# Refining a minibinder against a cyanobacterial peptidase C-terminal domain protein

The target is a peptidase C-terminal archaeal/bacterial domain-containing protein from Cyanobacteriota, and the sequence shown may be just one domain of it.

Target sequence: MAADDRLSSARNVGVLKGMRTFRNSVGLRDKNDYYAFSITKRSNFNLLLNGLQNNVDISLIQNGQAIASSSRKNRNLERIASTLEAGTYYVRVYQKRGGSKYQLSLKATPLVQSISPDQPISPDQPTSADLFYNNVFLSGTAAAYDCGLNNNPTSCLKFQDVSSILFSGCGQGNQIACSLLLELTEIEATARIIGMIQSF

The site lies mainly along a helix near the target's C-terminus. Leu181, Leu182 and Thr185 sit at one end, the charged Glu186 and Arg192 flank Ala189 in the middle, and Ile193, Ile194, Met196 and Ile197 form a hydrophobic patch leading to Phe200.

The starting design is a helical minibinder of 77 residues: SYEKEYKEFILKFADRLLDKVKKKKEEEDDKIYDNIIDILEKHKDKMKGEDDLFYIFGKFIPELSNDEKEKLKDILI

Backbone model:
Amino acid sequence: MAADDRLSSARNVGVLKGMRTFRNSVGLRDKNDYYAFSITKRSNFNLLLNGLQNNVDISLIQNGQAIASSSRKNRNLERIASTLEAGTYYVRVYQKRGGSKYQLSLKATPLVQSISPDQPISPDQPTSADLFYNNVFLSGTAAAYDCGLNNNPTSCLKFQDVSSILFSGCGQGNQIACSLLLELTEIEATARIIGMIQSF
Amino acid sequence: SYEKEYKEFILKFADRLLDKVKKKKEEEDDKIYDNIIDILEKHKDKMKGEDDLFYIFGKFIPELSNDEKEKLKDILI
Repeated sequence: MAADDRLSSARNVGVLKGMRTFRNSVGLRDKNDYYAFSITKRSNFNLLLNGLQNNVDISLIQNGQAIASSSRKNRNLERIASTLEAGTYYVRVYQKRGGSKYQLSLKATPLVQSISPDQPISPDQPTSADLFYNNVFLSGTAAAYDCGLNNNPTSCLKFQDVSSILFSGCGQGNQIACSLLLELTEIEATARIIGMIQSF
Repeated sequence: SYEKEYKEFILKFADRLLDKVKKKKEEEDDKIYDNIIDILEKHKDKMKGEDDLFYIFGKFIPELSNDEKEKLKDILI
């Protein structure tokens, strides 16, 4: 708690590979939780904050500056998606009013690097098409959730745009696009159920 | 195919949710989940597609207390 209340006291996540999940809380005596992580290769970064009881803001910080933020008025979910270069980053979870529990999920997926003549080609590396569809998917996850939860017109248009791109890739035989389309539409459908629960 | 997998996701939504609720009941040892389980089991066999899923949830959510709704929402999030 106290160890992650300041940037200098951030919880050290270390090198972010795959997904890491943290359960914690913020309150009147612990208004900030900070998490420090490193990216070693250019990556698609996705952050999900859920399990909220009250409004909680979240920021992604590099070099002491917030480079992305999420501060939605609904209390159900905060997301940040970004392409991050190699470097050290911080996540700030900030409560403005009351206390809140939360679950923080951080995910980094390395992007395809330029192939040099001296480096072996690895079959484990994603293709450029895989990276494209992953970036498209990540750009649409918050909109899919908001469309399902709130029926927000702007979010639903974004969800439709992203879905159309993934659908086209899937129809052309790209299996990653098929899987990402499924995941995106599952997010929207699940958010619709959550919205029903909230509306009584 | 995407369409087949989405249809399966929808058809099995209640079963997957029921499994998660039963797991939470075991983890927390809390009887609040018993009514959620009973209601889900009562309604799950009526789901035949996407329209049925949202129709059925619209019918069973009012049977839940506010505390039960919070627990269910936390599981879905």

Its first, third and fourth helices face the target. Each mutant is made from the parent sequence, meaning the best design so far, and compared with it. Structures and outcomes alike are computed rather than measured, with each change in binding reflecting how a structure prediction model scores that mutant's interface.

1. Gly58→Phe puts a large ring in the binder's third helix, where glycine only grazes the target's Met196. The mutant is strongly disfavored by the calculation. The model cannot place it reliably on the target, perhaps because this position has too little room for an aromatic side chain.

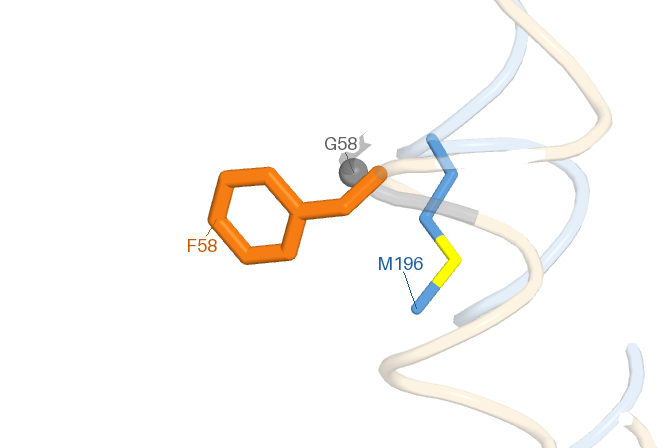
Gly58→Phe near the target's Met196, with the old side chain in gray, the new one in orange and target residues in blue. Throughout, dashed lines are the polar contacts of just the one model drawn; some don't hold up in repeat predictions, and the text doesn't count them.

2. Leu72→Glu replaces a leucine in the binder's fourth helix that rests against the target's Ile197. This mutant is predicted to bind far worse. No dependable arrangement of the complex emerges, probably because a carboxylate pays heavily for shedding water beside a hydrocarbon side chain.

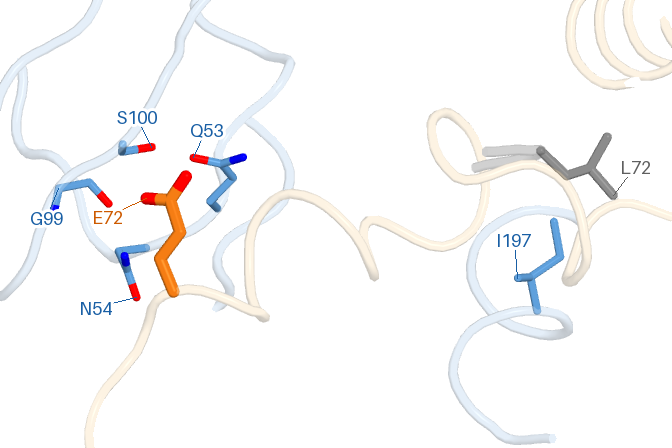
Leu72→Glu laid onto the parent's pose, with target residues including Gln53, Asn54 and Ile197.

3. Tyr2→Phe, Pro62→Trp and Leu72→Trp come together. In the first helix, binder Tyr2 contacts target Leu181 and Leu182 and hydrogen-bonds to Thr185; binder Pro62, in the third, brushes target Phe200, and Leu72 meets target Ile197. By the score, the combination is far inferior, and its placement is uncertain. The lost hydroxyl or either bulky tryptophan could be responsible.

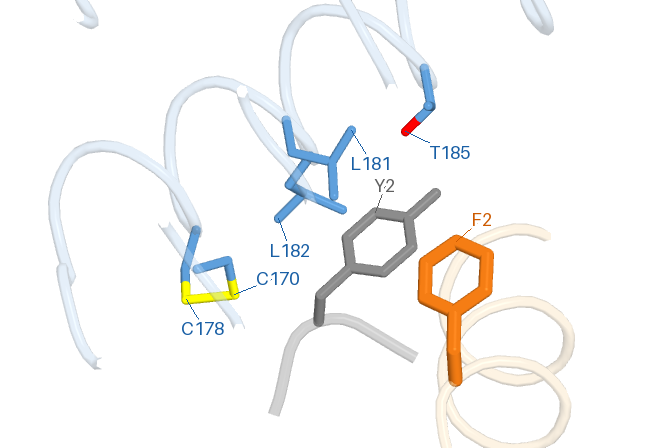
Tyr2→Phe laid onto the parent's pose, with target residues including Leu181, Leu182 and Thr185.

4. Phe57→Pro changes a third-helix residue whose ring lies on the target's Ile193 and Met196. The calculation heavily disfavors it and finds no convincing binding mode. Proline both removes the ring and lacks the backbone NH needed for helical hydrogen bonding, so the helix may suffer along with the contact.

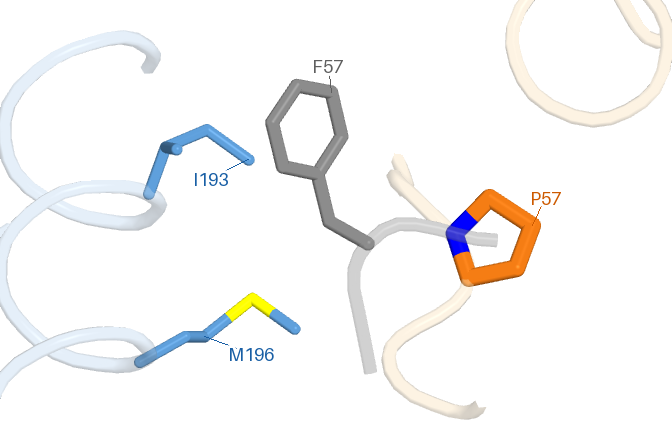
Phe57→Pro laid onto the parent's pose, beside the target's Ile193 and Met196.

5. Leu72→Ala shortens the binder side chain that meets target Ile197 to a methyl group. Predicted binding is worse, and the model is unsure where the binder sits. Since alanine adds no charge and suits a helix, the result suggests that leucine's nonpolar bulk is itself useful.

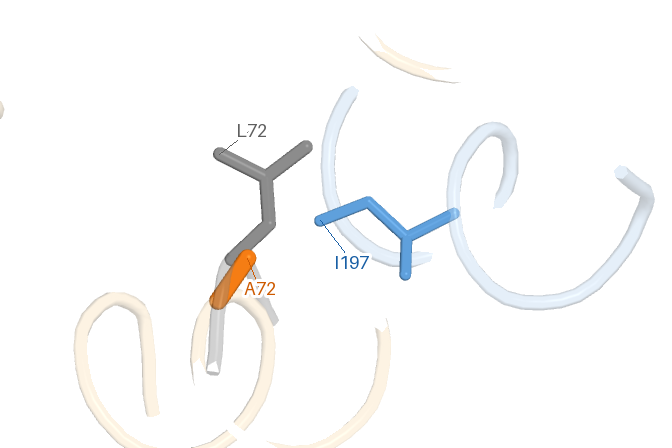
Leu72→Ala beside the target's Ile197.

6. Gly58→Ile places a branched side chain where the binder's glycine lightly touches target Met196. The mutant is inferior by the score. Ile58 finds no lasting contact and the binder shifts: its Tyr2 trades target Thr185 for Ser163, and its Phe54 loses target Ala189. Taken with the phenylalanine mutant, this suggests that position 58 needs to stay small.

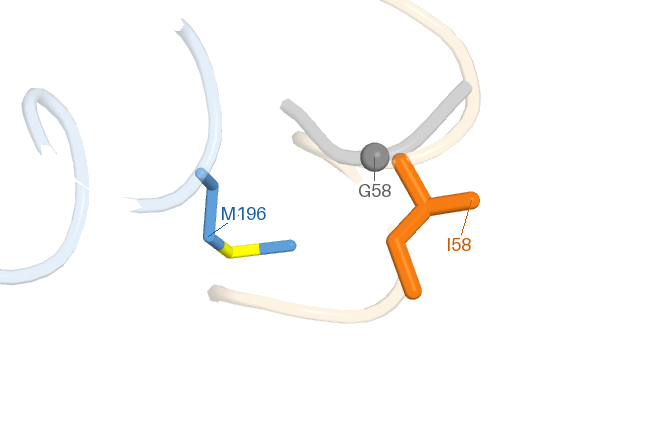
Gly58→Ile near the target's Met196, with the parent laid onto the new pose.

7. Glu50→Ile alters a binder loop residue that forms a salt bridge with target Arg192. Predicted binding is essentially unchanged, and the parent sequence is kept. Ile50 only skims target Ala189, while, among other adjustments, binder Arg16 gains a salt bridge to target Glu186. The changes may offset each other, or the original ion pair may contribute little, as is common for those exposed to water.

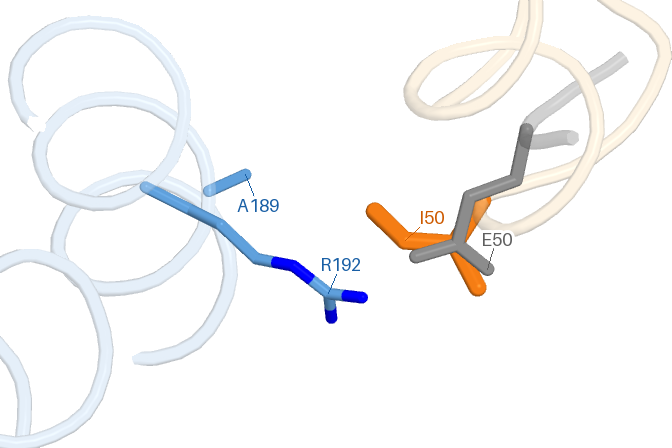
Glu50→Ile with the target's Ala189 and Arg192.

8. Leu76→Ala trims a fourth-helix leucine that leans on the target's Ile194. The mutant is predicted to bind much worse and has no well-defined position on the target. A methyl group probably cannot reach the hydrophobic patch, leaving this end of the binder poorly anchored.

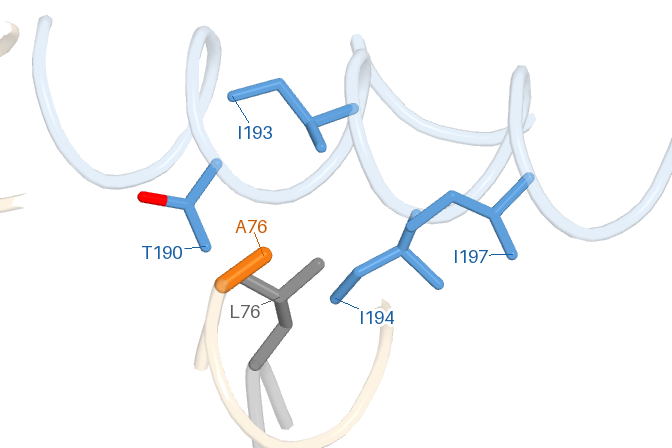
Leu76→Ala with the target's Thr190, Ile193, Ile194 and Ile197.

9. Phe54→Leu exchanges a third-helix ring that nestles among target Ala189, Arg192, Ile193 and Met196. The calculation disfavors the exchange and leaves the complex unresolved. Leucine is still hydrophobic, but its smaller, branched shape may not cover the surface that the flat ring spans.

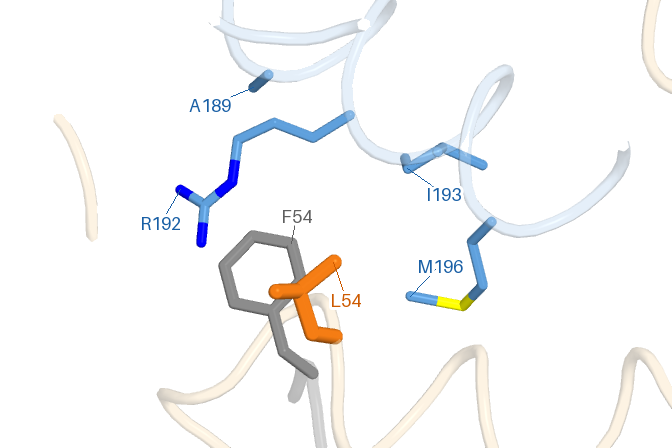
Phe54→Leu among the target's Ala189, Arg192, Ile193 and Met196.

10. Phe9→His, Ile61→Lys and Leu72→Asp alter all three contacting helices of the binder. The old side chains touch, respectively, the target's Glu186, its Met196 and Ile197, and its Ile197. The score rates this mutant far inferior, and no trustworthy pose results. Two charges facing the hydrophobic patch are a plausible cause, in line with Leu72→Glu, though the effects cannot be separated.

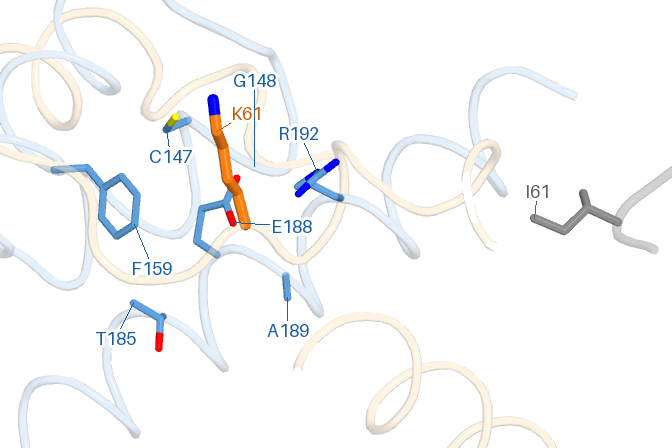
Ile61→Lys laid onto the parent's pose, with target residues including Phe159, Thr185, Glu188 and Arg192.

11. Phe54→Met puts a flexible, sulfur-containing chain in place of the binder's ring against target Ala189, Arg192, Ile193 and Met196. The mutant is predicted to bind worse, with its position on the target in doubt. As neither leucine nor methionine substitutes for it, phenylalanine's size and rigidity seem to matter beyond simple hydrophobicity.

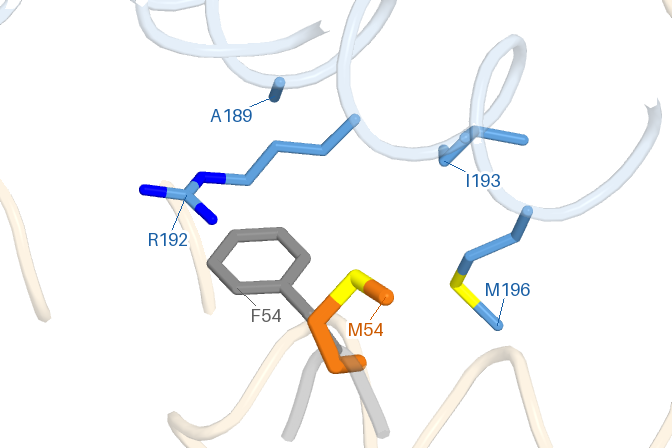
Phe54→Met among the target's Ala189, Arg192, Ile193 and Met196.

12. Glu5→Met removes a first-helix charge that lies against the target's Leu182. The calculation strongly favors this mutant, which becomes the parent sequence. The binder shifts, and Met5 settles against target Phe167 and Leu181. Binder Tyr2 leaves target Leu181 and Thr185 for Ala81 and Ser163, while binder Tyr6 gains a hydrogen bond to target Glu188. Methionine likely suits this nonpolar surface because it can be buried without the cost of desolvating a charge.

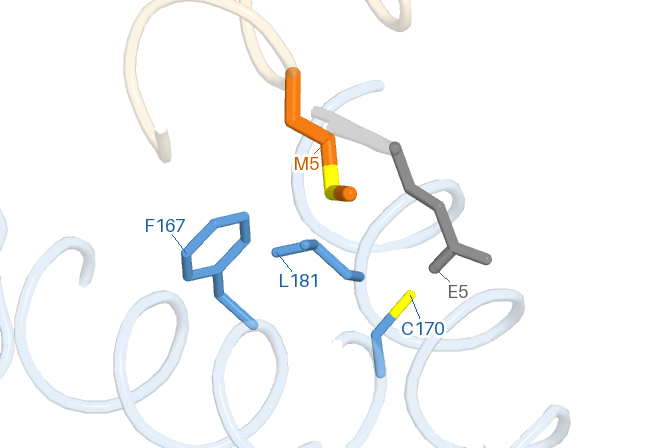
Glu5→Met with the target's Phe167, Cys170 and Leu181, the earlier binder laid onto the new pose.

13. Tyr6→Ile, Arg16→Leu and Phe54→Glu are combined. In the new parent, binder Tyr6 contacts target Thr185 and hydrogen-bonds to Glu188 and Arg192; Arg16 forms a salt bridge with target Glu186; and Phe54 covers target Ala189, Arg192, Ile193 and Met196. Predicted binding is far worse. Ile6 scarcely reaches Thr185, Leu16 has no persistent partner, and Glu54 keeps only Met196. Any of these losses could matter, and a new salt bridge from binder Lys20 to Glu186 evidently does not compensate.

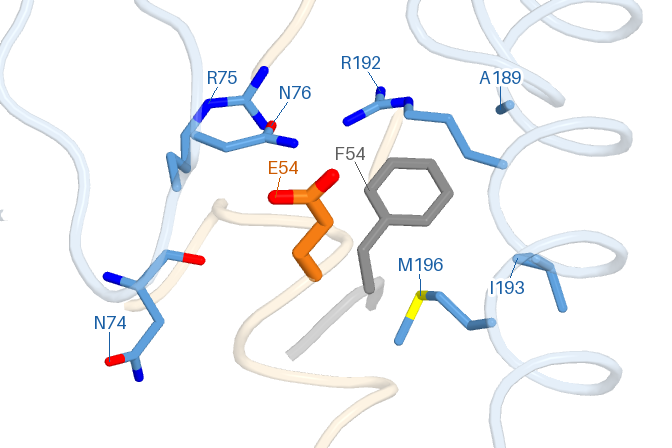
Phe54→Glu with target residues including Ala189, Arg192, Ile193 and Met196.

14. Leu53→Ala shortens a third-helix residue that makes no consistent contact with the target. The score is about level, so the mutation is not carried forward. Ala53 also stays clear of the target, which probably explains the tolerance, although some first-helix contacts rearrange.

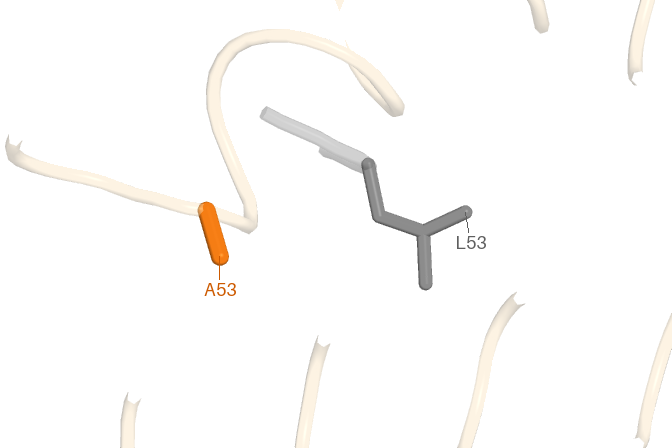
Leu53→Ala with the parent laid onto the new pose and no target residue near enough to draw.

15. Tyr2→Phe, Leu53→Gln and Leu72→Phe are made together. Binder Tyr2 now lies against target Ala81, Ser163 and Phe167, Leu53 has no regular partner, and Leu72 meets target Ile197. The mutant is disfavored by the calculation. Phe2 keeps Ser163 and Phe167 but loses Ala81, Gln53 remains off the interface, and Phe72 only grazes target Ile193 and Ile197. A poorer fit at position 72 would agree with the earlier mutants, but is not isolated here.

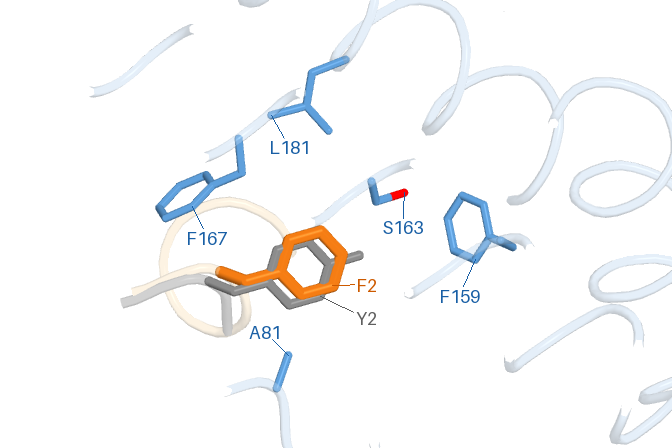
Tyr2→Phe with target residues including Ala81, Ser163 and Phe167.

16. Phe9→Asn substitutes a small amide for a first-helix ring that now touches target Leu181, Leu182 and Thr185. This mutant is predicted to bind better and takes over as the parent sequence. Asn9 retains Leu182 and Thr185, gives up Leu181 and gains nothing new, so the contacts do not explain the improvement.

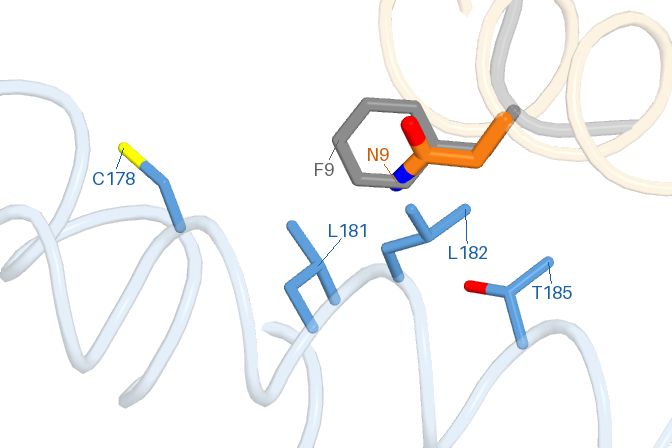
Phe9→Asn with the target's Cys178, Leu181, Leu182 and Thr185.

17. Lys73→Leu replaces a fourth-helix lysine that lies along the target's Ile197. By the score the mutant is inferior, and the parent stands. Leu73 touches target Ile194 as well as Ile197, and binder Phe13 and Leu76 gain contacts too, while binder Tyr6 loses its hydrogen bond to target Arg192. The cause is unclear, but added hydrophobic contact plainly does not guarantee a better prediction.

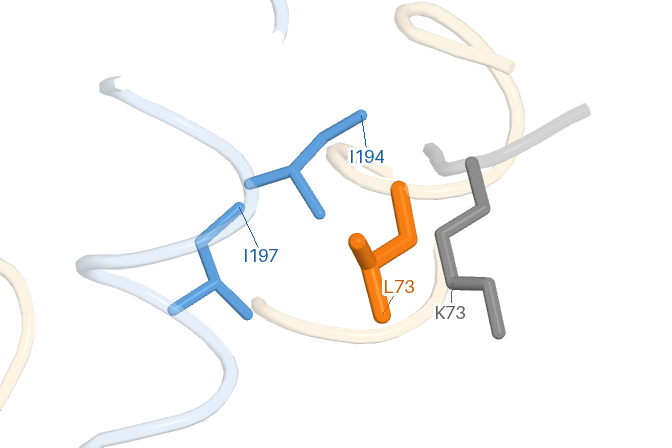
Lys73→Leu with the target's Ile194 and Ile197.

18. Pro62→Ser, Ser65→Asn and Lys69→Arg span the turn between the binder's third and fourth helices. Pro62 rests on target Phe200, Ser65 has no stable target contact, and Lys69 touches target Ile197. The calculation favors the trio, and all three are kept. Ser62 stays on Phe200, Arg69 moves to join it, and Asn65 remains free. Binder Phe13, Phe57 and Ile61 gain target Thr190, Met196 and Ile193, respectively, though Phe54 loses Ile193 and Tyr6 its bond to Arg192. Removing proline may relax the helix, and arginine can lie well against an aromatic ring, but no one mutation can be credited.

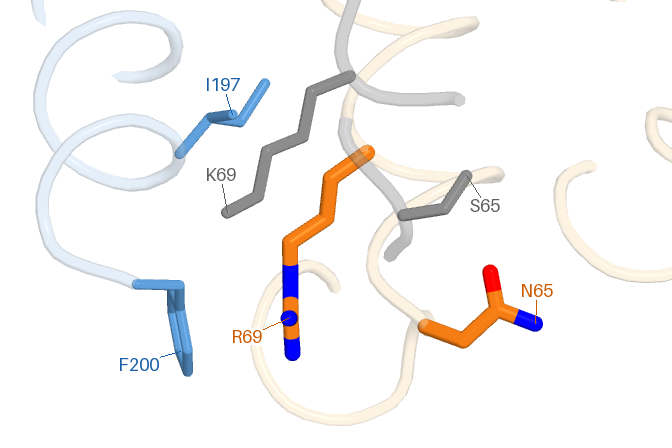
Lys69→Arg and Ser65→Asn with the target's Ile197 and Phe200.

The best design overall carries Glu5→Met, Phe9→Asn, Pro62→Ser, Ser65→Asn and Lys69→Arg. It is predicted to bind far better than the starting design, and its interface is modelled with confidence.

Final sequence: SYEKMYKENILKFADRLLDKVKKKKEEEDDKIYDNIIDILEKHKDKMKGEDDLFYIFGKFISELNNDEREKLKDILI

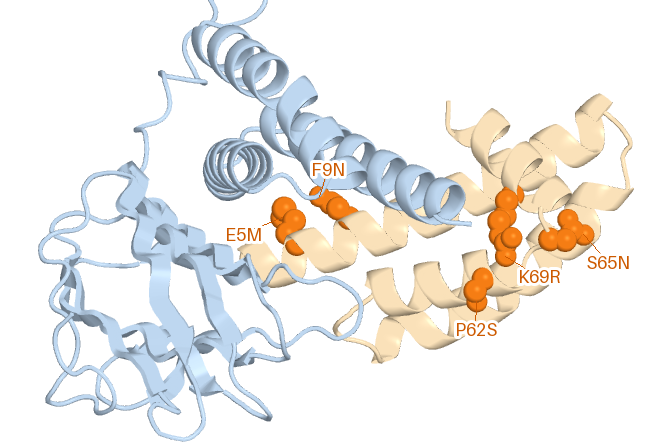
The whole final complex, with the target in pale blue, the binder in pale orange and side chains that differ from the start as orange spheres.

The predictions favor a binder with nonpolar anchors at both ends of the site and polar partners between them. At one end, methionine at binder position 5, the largest single gain, meets target Phe167, Cys170 and Leu181, with binder Tyr2 alongside. In the middle, binder Tyr6 hydrogen-bonds to target Glu188 and Arg16 pairs with target Glu183 and Glu186, although neither is tested alone. Position 9 does better with asparagine than with phenylalanine.

Toward the other end, the target's patch from Ala189 to Ile197 calls for closely fitted hydrophobic side chains: phenylalanine at binder positions 54 and 57 and leucine at 72 and 76, supported by Phe13 and Ile61. Binder Ser62 and Arg69 meet target Phe200, and lysine is preferred to leucine at 73. The calculations argue against adding bulk at position 58, putting proline at 57, shrinking the side chains at 54, 72 or 76, or placing an acidic group at 72 against the target's Ile197.